# Shaping a minibinder for a spider mite glutathione transferase

A phenylalanine on a loop is the landmark of this site on a glutathione transferase from the spider mite family, Tetranychidae. Side chains from several helices of an 82-residue minibinder gather around its ring.

Target sequence: MAPVIGYWKLRALVEPIILTLEQAKVSYDIRGYNLGDAPDFDKSDWLNEKNNLGLDYPNLPYYLDGDLKITQTLAILRYLARKHDLGPKDEQETIRSDMVEQGAYEVLLALFRAWYAFSDEQFKLNLTQLVPYLVEKLVHTENVLGANKFILGDRVTYVDFLLYSTLDYIRLFKPSLMDPHENLKSYLDRIEALPEIDKYLKSEGYSRFPITGTMAKWGNVKSHEPY

Starting binder: GEPSPYAQLMQLLADAFEKFSPEEQVRFSRLFPPGAEPDDDPAPNAFAEISLDLFDLASESDEEVAAYLERARREIEEAFAQ

In silico complex, binder last:
Amino acid sequence: MAPVIGYWKLRALVEPIILTLEQAKVSYDIRGYNLGDAPDFDKSDWLNEKNNLGLDYPNLPYYLDGDLKITQTLAILRYLARKHDLGPKDEQETIRSDMVEQGAYEVLLALFRAWYAFSDEQFKLNLTQLVPYLVEKLVHTENVLGANKFILGDRVTYVDFLLYSTLDYIRLFKPSLMDPHENLKSYLDRIEALPEIDKYLKSEGYSRFPITGTMAKWGNVKSHEPY
Amino acid sequence: GEPSPYAQLMQLLADAFEKFSPEEQVRFSRLFPPGAEPDDDPAPNAFAEISLDLFDLASESDEEVAAYLERARREIEEAFAQ
Repeated sequence: MAPVIGYWKLRALVEPIILTLEQAKVSYDIRGYNLGDAPDFDKSDWLNEKNNLGLDYPNLPYYLDGDLKITQTLAILRYLARKHDLGPKDEQETIRSDMVEQGAYEVLLALFRAWYAFSDEQFKLNLTQLVPYLVEKLVHTENVLGANKFILGDRVTYVDFLLYSTLDYIRLFKPSLMDPHENLKSYLDRIEALPEIDKYLKSEGYSRFPITGTMAKWGNVKSHEPY
Repeated sequence: GEPSPYAQLMQLLADAFEKFSPEEQVRFSRLFPPGAEPDDDPAPNAFAEISLDLFDLASESDEEVAAYLERARREIEEAFAQ
């Protein structure tokens, strides 16, 4: 039986999981949950199942692999990395992988916290804090990548897919932030050129948007203009 | 239909936000949980905490979101009673 990913019909936290599975050539099924439009934001498609799946910490995304039932995005990614040889192999690689994982995830969550604003006014204020933060984090990220092809050298691993999703969302949101970072732009191209990733990005299973839920102020519709 | 607890929470926070001074409004823009910054003020920080949770609340039950809505109502009433 194929493993099952559960998430909203949007990219947000599930995209790096999908990219990791695609790189590993895993056959998987997606249980996509419908999220209703304003003003209801109907969540019943998920809520009717949430407590009936046997999850220890019921949440989205989840990953079902036989008897194994995992939630928490980073727990799922680390499991897939071990199972499919897409993770660090020694202590030095593990230290670097853990730092990049946590750094990328912090940035990813900062994006969503800024975009899930309660009003257009709060959203605009959030951006006054988010944009300088991203400018700084992109410098840090480019320095960490350095001259490496991928974060852990010549091998692509799950942290590359987490970082790719984070950087791709930044690029889609405000592409001018990437202008000084030719090395990061080349890095994104290298990830997109991986044969299994290229195949996925051209498939009907991939859509650039929506990134976020219907209640968010950015990424929540099928087509967005950049900022 | 009647707006969800999530939509009601968004509207309540938006209405309250407009009543705060520009200095107080900046606290709604925090991108990290309270306690990660050196100087956290409990009253305006309560609104910031709730707004930071909106991403997480998108996957939570109506009952849990309604609890956030009730807390927000109490905090707003208390803040403007002074």

That ring is the target's Phe118. Every structure and binding outcome here is a computed prediction, and none comes from an experiment. Each mutant is built on and compared with the template, the best design so far, which at first is the starting binder. All mutations are in the binder.

## 1. Positions 6 and 54

Problem. What follows from serine in place of Tyr6 in helix 1, with tryptophan in place of Leu54 in helix 3?

Solution. The pair is predicted to impair binding greatly, so the template stays. Tyr6 rests against the target's Phe41 and Met215, which serine hardly reaches. Trp54 keeps the contact with target Tyr116 but trades Phe118 for Met215, hydrogen bonding to its backbone. Lost packing on both phenylalanines is a likely cause, though neither mutation is tested alone.

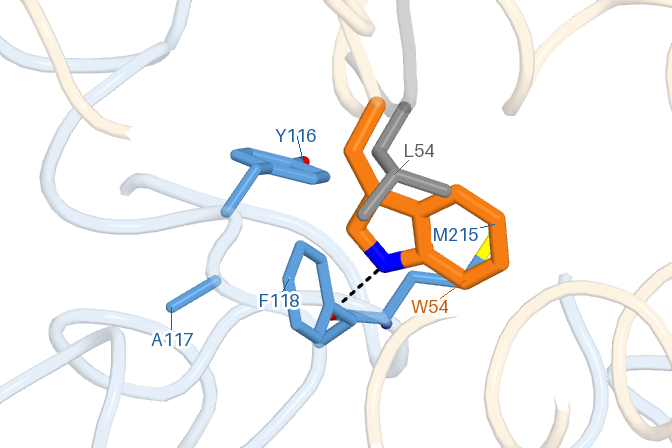
Tryptophan (orange) in place of Leu54 (gray), with target Tyr116, Ala117, Phe118 and Met215 in blue. Dashes in these pictures mark polar contacts in a single prediction; a bond that most other predictions lack is treated as absent in the text.

## 2. Positions 7 and 17

Problem. How does the binder fare with tyrosine in place of both Ala7 and Phe17 in helix 1?

Solution. It is a better predicted binder and becomes the template. Ala7 meets only the target's Phe41, whereas Tyr7 also covers Ala38 and Pro39, and binder Ser4 gains hydrogen bonds to that proline's backbone. Tyr17 keeps the phenylalanine's contacts with target Phe118, Glu121 and Leu125 but loses Gln122. Broader coverage of the Pro39 loop may explain the pair's advantage.

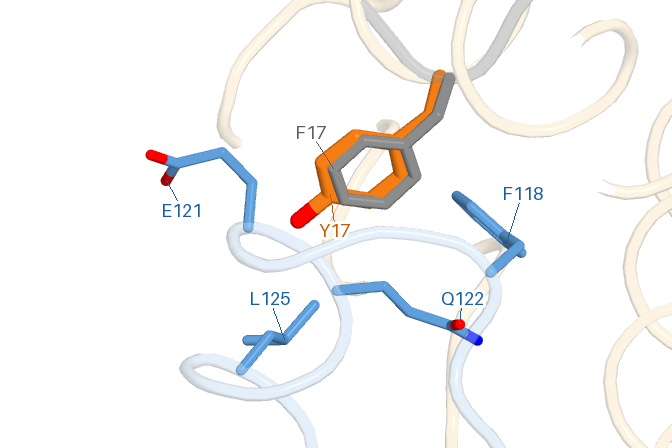
Tyrosine in place of Phe17, beside target Phe118, Glu121, Gln122 and Leu125.

## 3. Positions 32, 33 and 47

Problem. Take leucine in place of Phe32 in helix 2, methionine in place of Pro33 in the following loop, and valine in place of Phe47 in helix 3. What results?

Solution. This mutant is superior by the score and is carried forward. Pro33 has no steady partner, while the flexible, nonpolar Met33 lies against target Gln129, Leu130 and Tyr133. Leu32 gives up the ring's contacts with target Ala110, Gln129 and Tyr133, and position 47 loses steady contact with Phe118. Methionine seems to take over much of the patch that Phe32 vacates, but the credit belongs to the set.

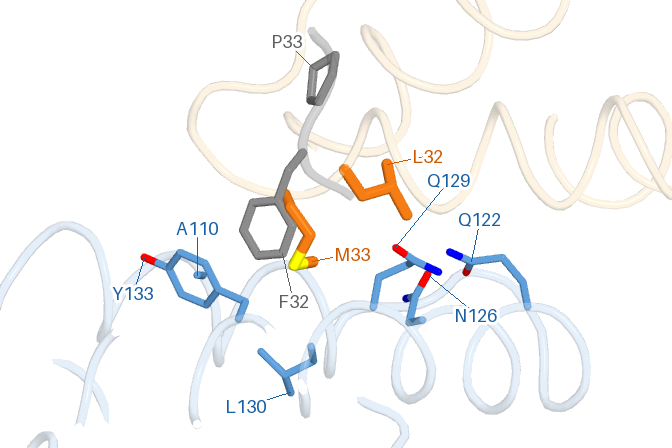
Leucine in place of Phe32 and methionine in place of Pro33, near target Ala110, Gln129, Leu130 and Tyr133.

## 4. Position 28

Problem. What does valine in place of Phe28, in helix 2, do?

Solution. It is predicted to improve binding and joins the template. Phe28 leans on target Phe118 and Gln122, while valine only grazes Gln122. However, binder Val26 now meets target Leu125, which binder Tyr17 releases, and binder Ser29 hydrogen bonds to target Asn126. Removing the bulky ring plausibly lets helix 2 settle more favorably.

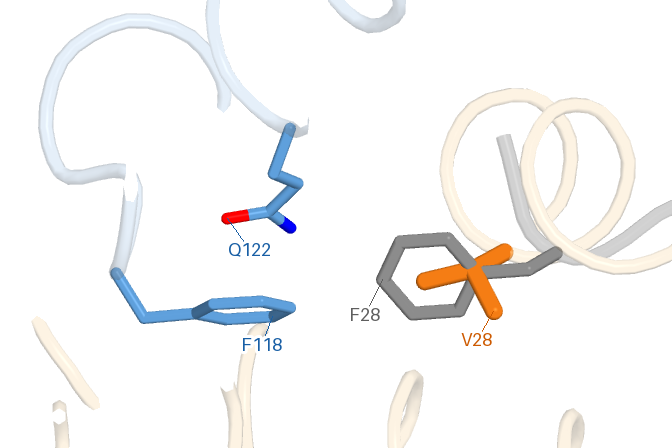
Valine in place of Phe28, with target Phe118 and Gln122.

## 5. Position 17

Problem. How does valine in place of Tyr17, in helix 1, compare?

Solution. Predicted binding is about the same, and the template keeps tyrosine. Valine still touches target Phe118 but no longer reaches Glu121 or Gln122, while binder Gln25 and Ser29 gain hydrogen bonds to that glutamine. The ring's extra reach appears dispensable or readily compensated.

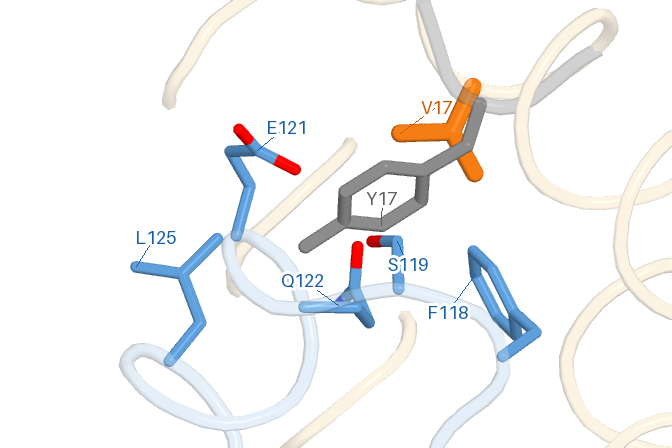
Valine in place of Tyr17, near target Phe118, Glu121 and Gln122.

## 6. Position 30

Problem. What is the effect of histidine in place of Arg30 in helix 2?

Solution. The mutant is level by the score and is not kept. Both side chains lie against target Gln129, and histidine adds a hydrogen bond to it. Such a bond may gain little because it replaces bonds to water.

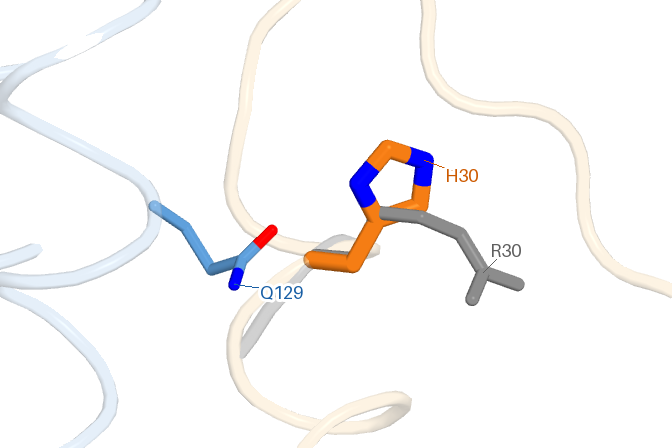
Histidine in place of Arg30, beside target Gln129.

## 7. Position 58

Problem. Suppose helix 3 carries glutamine in place of Ala58. What happens?

Solution. Predicted binding hardly moves, so alanine remains. Alanine touches target Met215 and bonds through its backbone to Lys43. Glutamine preserves both interactions, reaches target Trp8, Leu35 and Tyr116, and hydrogen bonds to the tyrosine. The cost of burying a polar amide may offset the added contact.

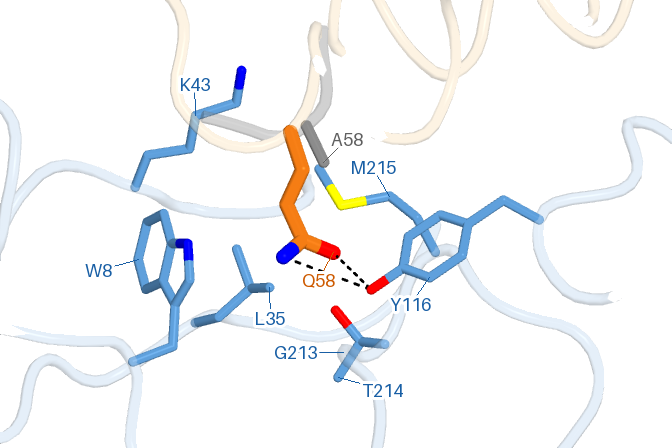
Glutamine in place of Ala58, among target Trp8, Leu35, Lys43, Tyr116 and Met215.

## 8. Positions 7, 26 and 32

Problem. Combine glutamate in place of Tyr7 in helix 1 with alanine in place of Val26 and phenylalanine in place of Leu32 in helix 2. How does this rank?

Solution. It is a far poorer predicted binder and is set aside. Glutamate only brushes target Pro39 and Phe41, which tyrosine covers, and alanine nearly loses target Leu125. Phe32 sits more fully against target Arg113 and Asn126 than leucine does. Stripping nonpolar contact from separate patches probably outweighs this, though the individual effects are unknown.

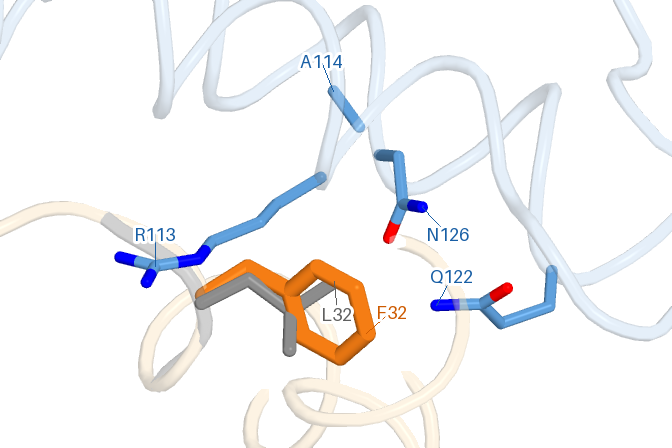
Phenylalanine in place of Leu32, with target Arg113, Ala114, Gln122 and Asn126.

## 9. Position 58

Problem. What comes of methionine in place of Ala58 in helix 3?

Solution. The two are comparable by the score, and the template is unchanged. Methionine adds contacts with target Trp8, Leu35 and Tyr116, while binder Ser51 loses its hydrogen bond to target Gln122. Since a nonpolar chain does no better than glutamine, amide burial cannot be the whole explanation. Filling this space seems to offer little.

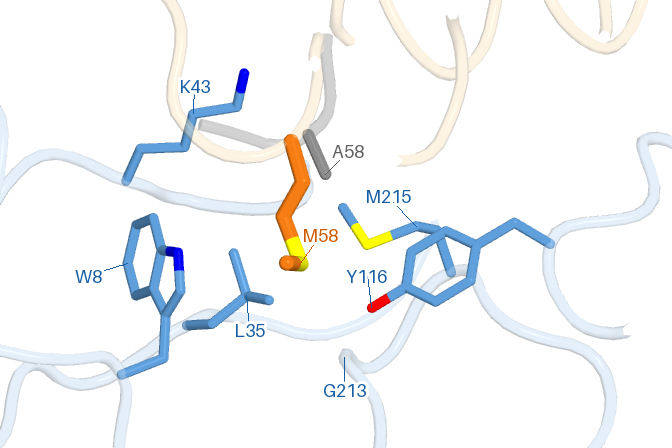
Methionine in place of Ala58, among target Trp8, Leu35, Tyr116 and Met215.

## 10. Positions 17 and 28

Problem. How do asparagine in place of Tyr17 in helix 1 and histidine in place of Val28 in helix 2 perform together?

Solution. They are predicted to impair binding, and neither is kept. Asn17 retains target Phe118 but loses Glu121 and Gln122. His28 reaches Phe118 too, yet binder Val26 leaves target Leu125, and binder Ser29 loses its bond to the backbone of target Asn126. This partly reverses mutant 4, suggesting that a ring at 28 unsettles helix 2, although asparagine may also contribute.

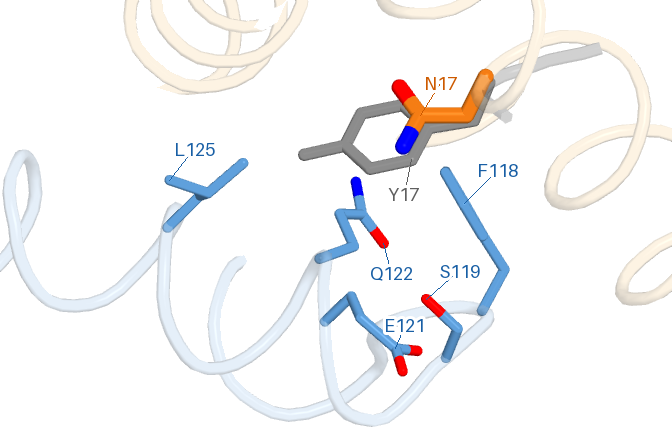
Asparagine in place of Tyr17, near target Phe118, Glu121 and Gln122.

## 11. Position 30

Problem. What changes with methionine in place of Arg30 in helix 2?

Solution. Predicted binding is essentially unaltered, so arginine stays. Methionine rests on target Gln129 just as arginine does. Together with the histidine mutant, this implies that the contact needs no positive charge.

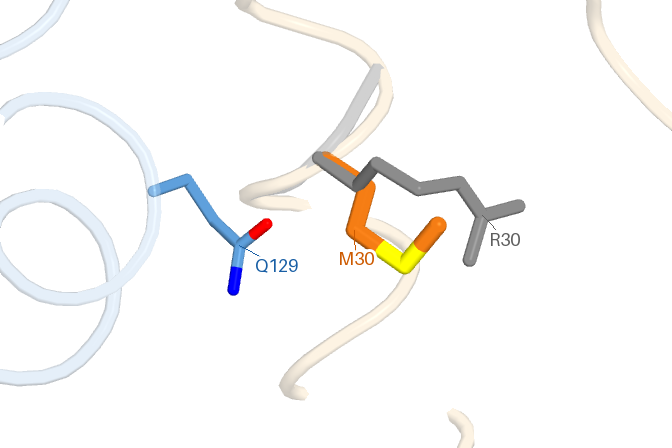
Methionine in place of Arg30, beside target Gln129.

## 12. Positions 13, 32 and 51

Problem. Consider serine in place of the binder's Leu13, tyrosine in place of Leu32 and asparagine in place of Ser51, in helices 1, 2 and 3 respectively. What is the outcome?

Solution. The mutant is inferior by the score and is dropped. Tyr32 gains packing against target Arg113, Ala114 and Asn126 and bonds to the last one's backbone. Asn51 adds hydrogen bonds to target Arg113, Tyr116 and Asn126, and Ser13 still touches target Phe118. The contacts alone do not explain the decline. Possibly serine covers that ring less well than leucine, or the new polar groups are costly to bury.

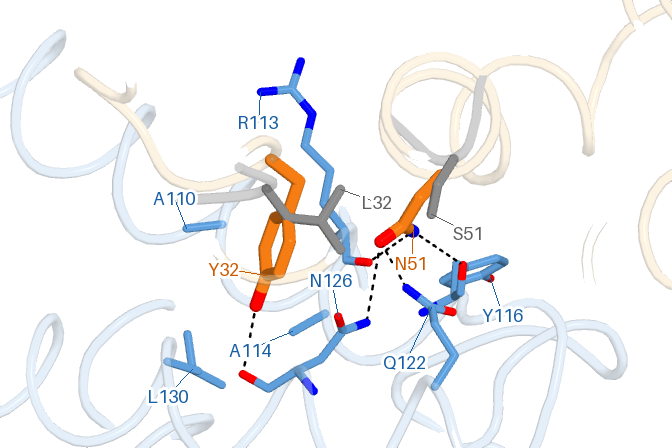
Asparagine in place of Ser51 and tyrosine in place of Leu32, with target Arg113, Ala114, Tyr116, Gln122 and Asn126.

## 13. Positions 14 and 17

Problem. Where does a mutant stand with valine in place of Ala14 and tryptophan in place of Tyr17, both in helix 1?

Solution. It is an equivalent predicted binder, and the template holds. Val14 meets target Phe118, which alanine only skims, and Trp17 has the same partners as tyrosine. Binder Ser51 loses its bond to target Gln122. More bulk on this side of Phe118 appears to bring no net benefit.

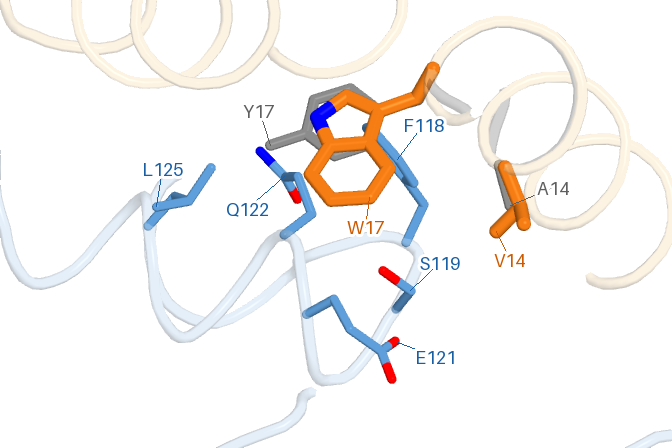
Tryptophan in place of Tyr17 and valine in place of Ala14, near target Phe118, Ser119, Glu121 and Gln122.

## 14. Position 29

Problem. What follows from valine in place of Ser29 in helix 2?

Solution. This mutation is predicted to impair binding, so serine is retained. Serine hydrogen bonds to both the side chain and the backbone of target Asn126. Valine still touches target Leu125 and Asn126 and adds Gln129, but it has no hydroxyl and both bonds vanish. They probably matter, although binder Ser51 and Leu52 also lose interactions with target Gln122 and Arg113.

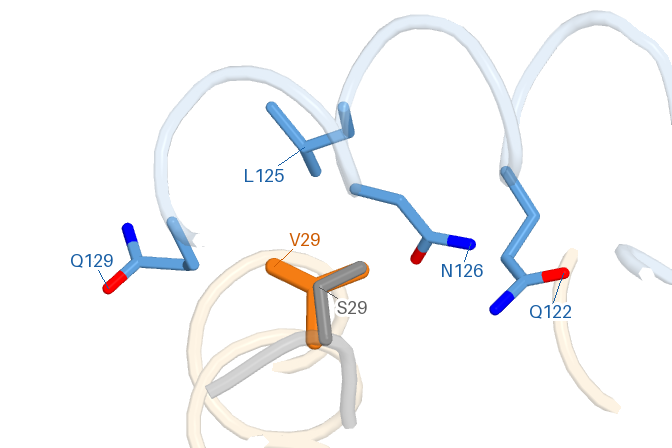
Valine in place of Ser29, with target Gln122, Leu125, Asn126 and Gln129.

## 15. Position 7

Problem. How does phenylalanine in place of Tyr7, in helix 1, fare?

Solution. It roughly ties by the score, leaving the template as it is. Either ring covers target Ala38, Pro39 and Phe41. The aromatic surface therefore seems to be what this loop uses, with little help from the hydroxyl.

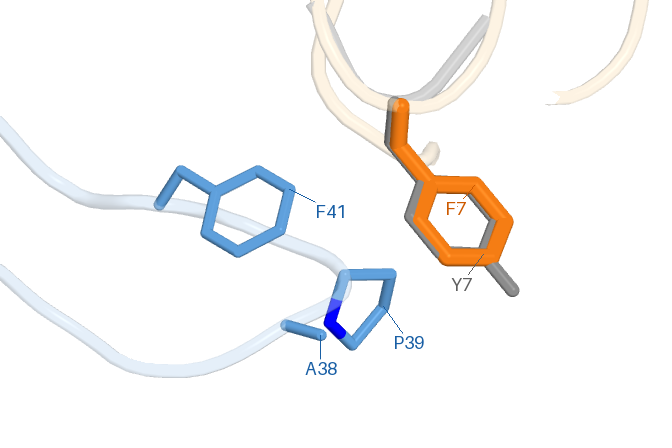
Phenylalanine in place of Tyr7, beside target Ala38, Pro39 and Phe41.

## 16. Position 51

Problem. What does isoleucine in place of Ser51 do in helix 3?

Solution. Predicted binding stays about level, and serine remains. Isoleucine keeps contact with target Phe118 but cannot hydrogen bond to Gln122. Binder Val47 and Leu54, which touch Phe118 in the template, both lose it, so the larger side chain may simply substitute for their packing.

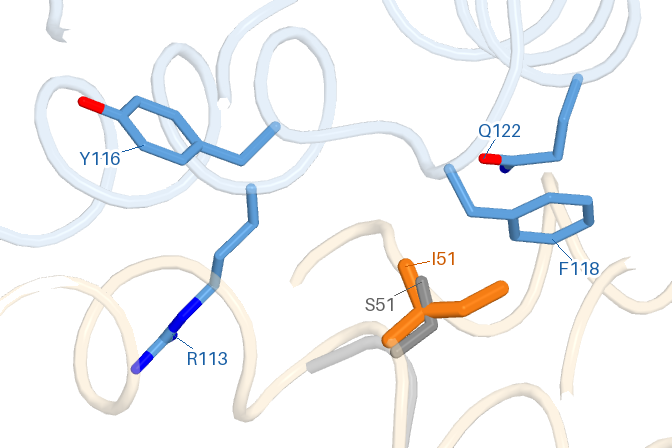
Isoleucine in place of Ser51, with target Arg113, Tyr116, Phe118 and Gln122.

## 17. Position 51

Problem. What is the effect of alanine in place of Ser51?

Solution. The mutation is neutral by the score and is not adopted. Alanine also touches target Phe118 without bonding to Gln122. As it has no added bulk to compensate, that hydrogen bond appears dispensable.

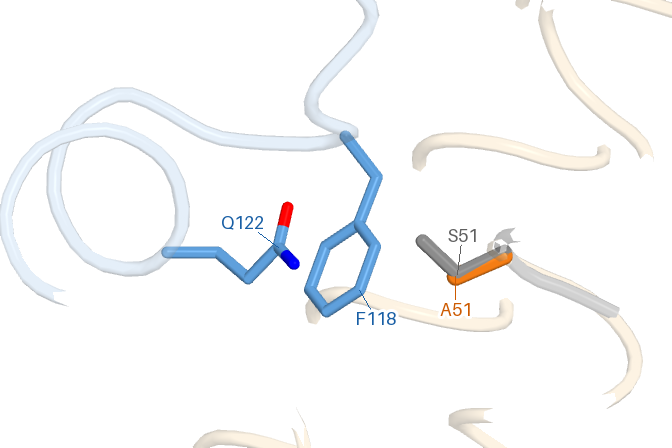
Alanine in place of Ser51, beside target Phe118 and Gln122.

## What the target favors

The best design is mutant 4, a far better predicted binder than the start. It carries Tyr7, Tyr17, Val28, Leu32, Met33 and Val47.

Final binder: GEPSPYYQLMQLLADAYEKFSPEEQVRVSRLLMPGAEPDDDPAPNAVAEISLDLFDLASESDEEVAAYLERARREIEEAFAQ

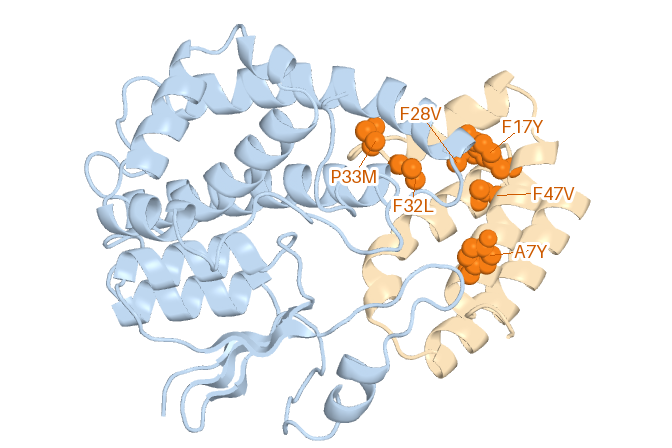
The final complex, with the target pale blue, the binder pale orange and side chains that differ from the start as orange spheres.

The predictions favor aromatic rings at binder positions 6 and 7 against the target's Phe41 loop, and nonpolar side chains at 13 and 54 around target Phe118. They also favor valine at 26 on target Leu125 and methionine at 33 by target Leu130 and Tyr133. These preferences rest mostly on combined mutations. Single mutations support a compact residue at 28 and a small hydrogen-bonding one at 29, facing target Asn126.

Binder Phe55, against target Phe112 and Tyr116, and binder Glu60, in a salt bridge with target Lys50, also belong to the modelled interface but are untested. Positions 17, 30, 51 and 58 accept varied side chains, and extra contacts there bring no clear predicted gain. The predictions argue against polar replacements for the rings at 6 and 7, a ring at 28, and loss of the hydroxyl at 29.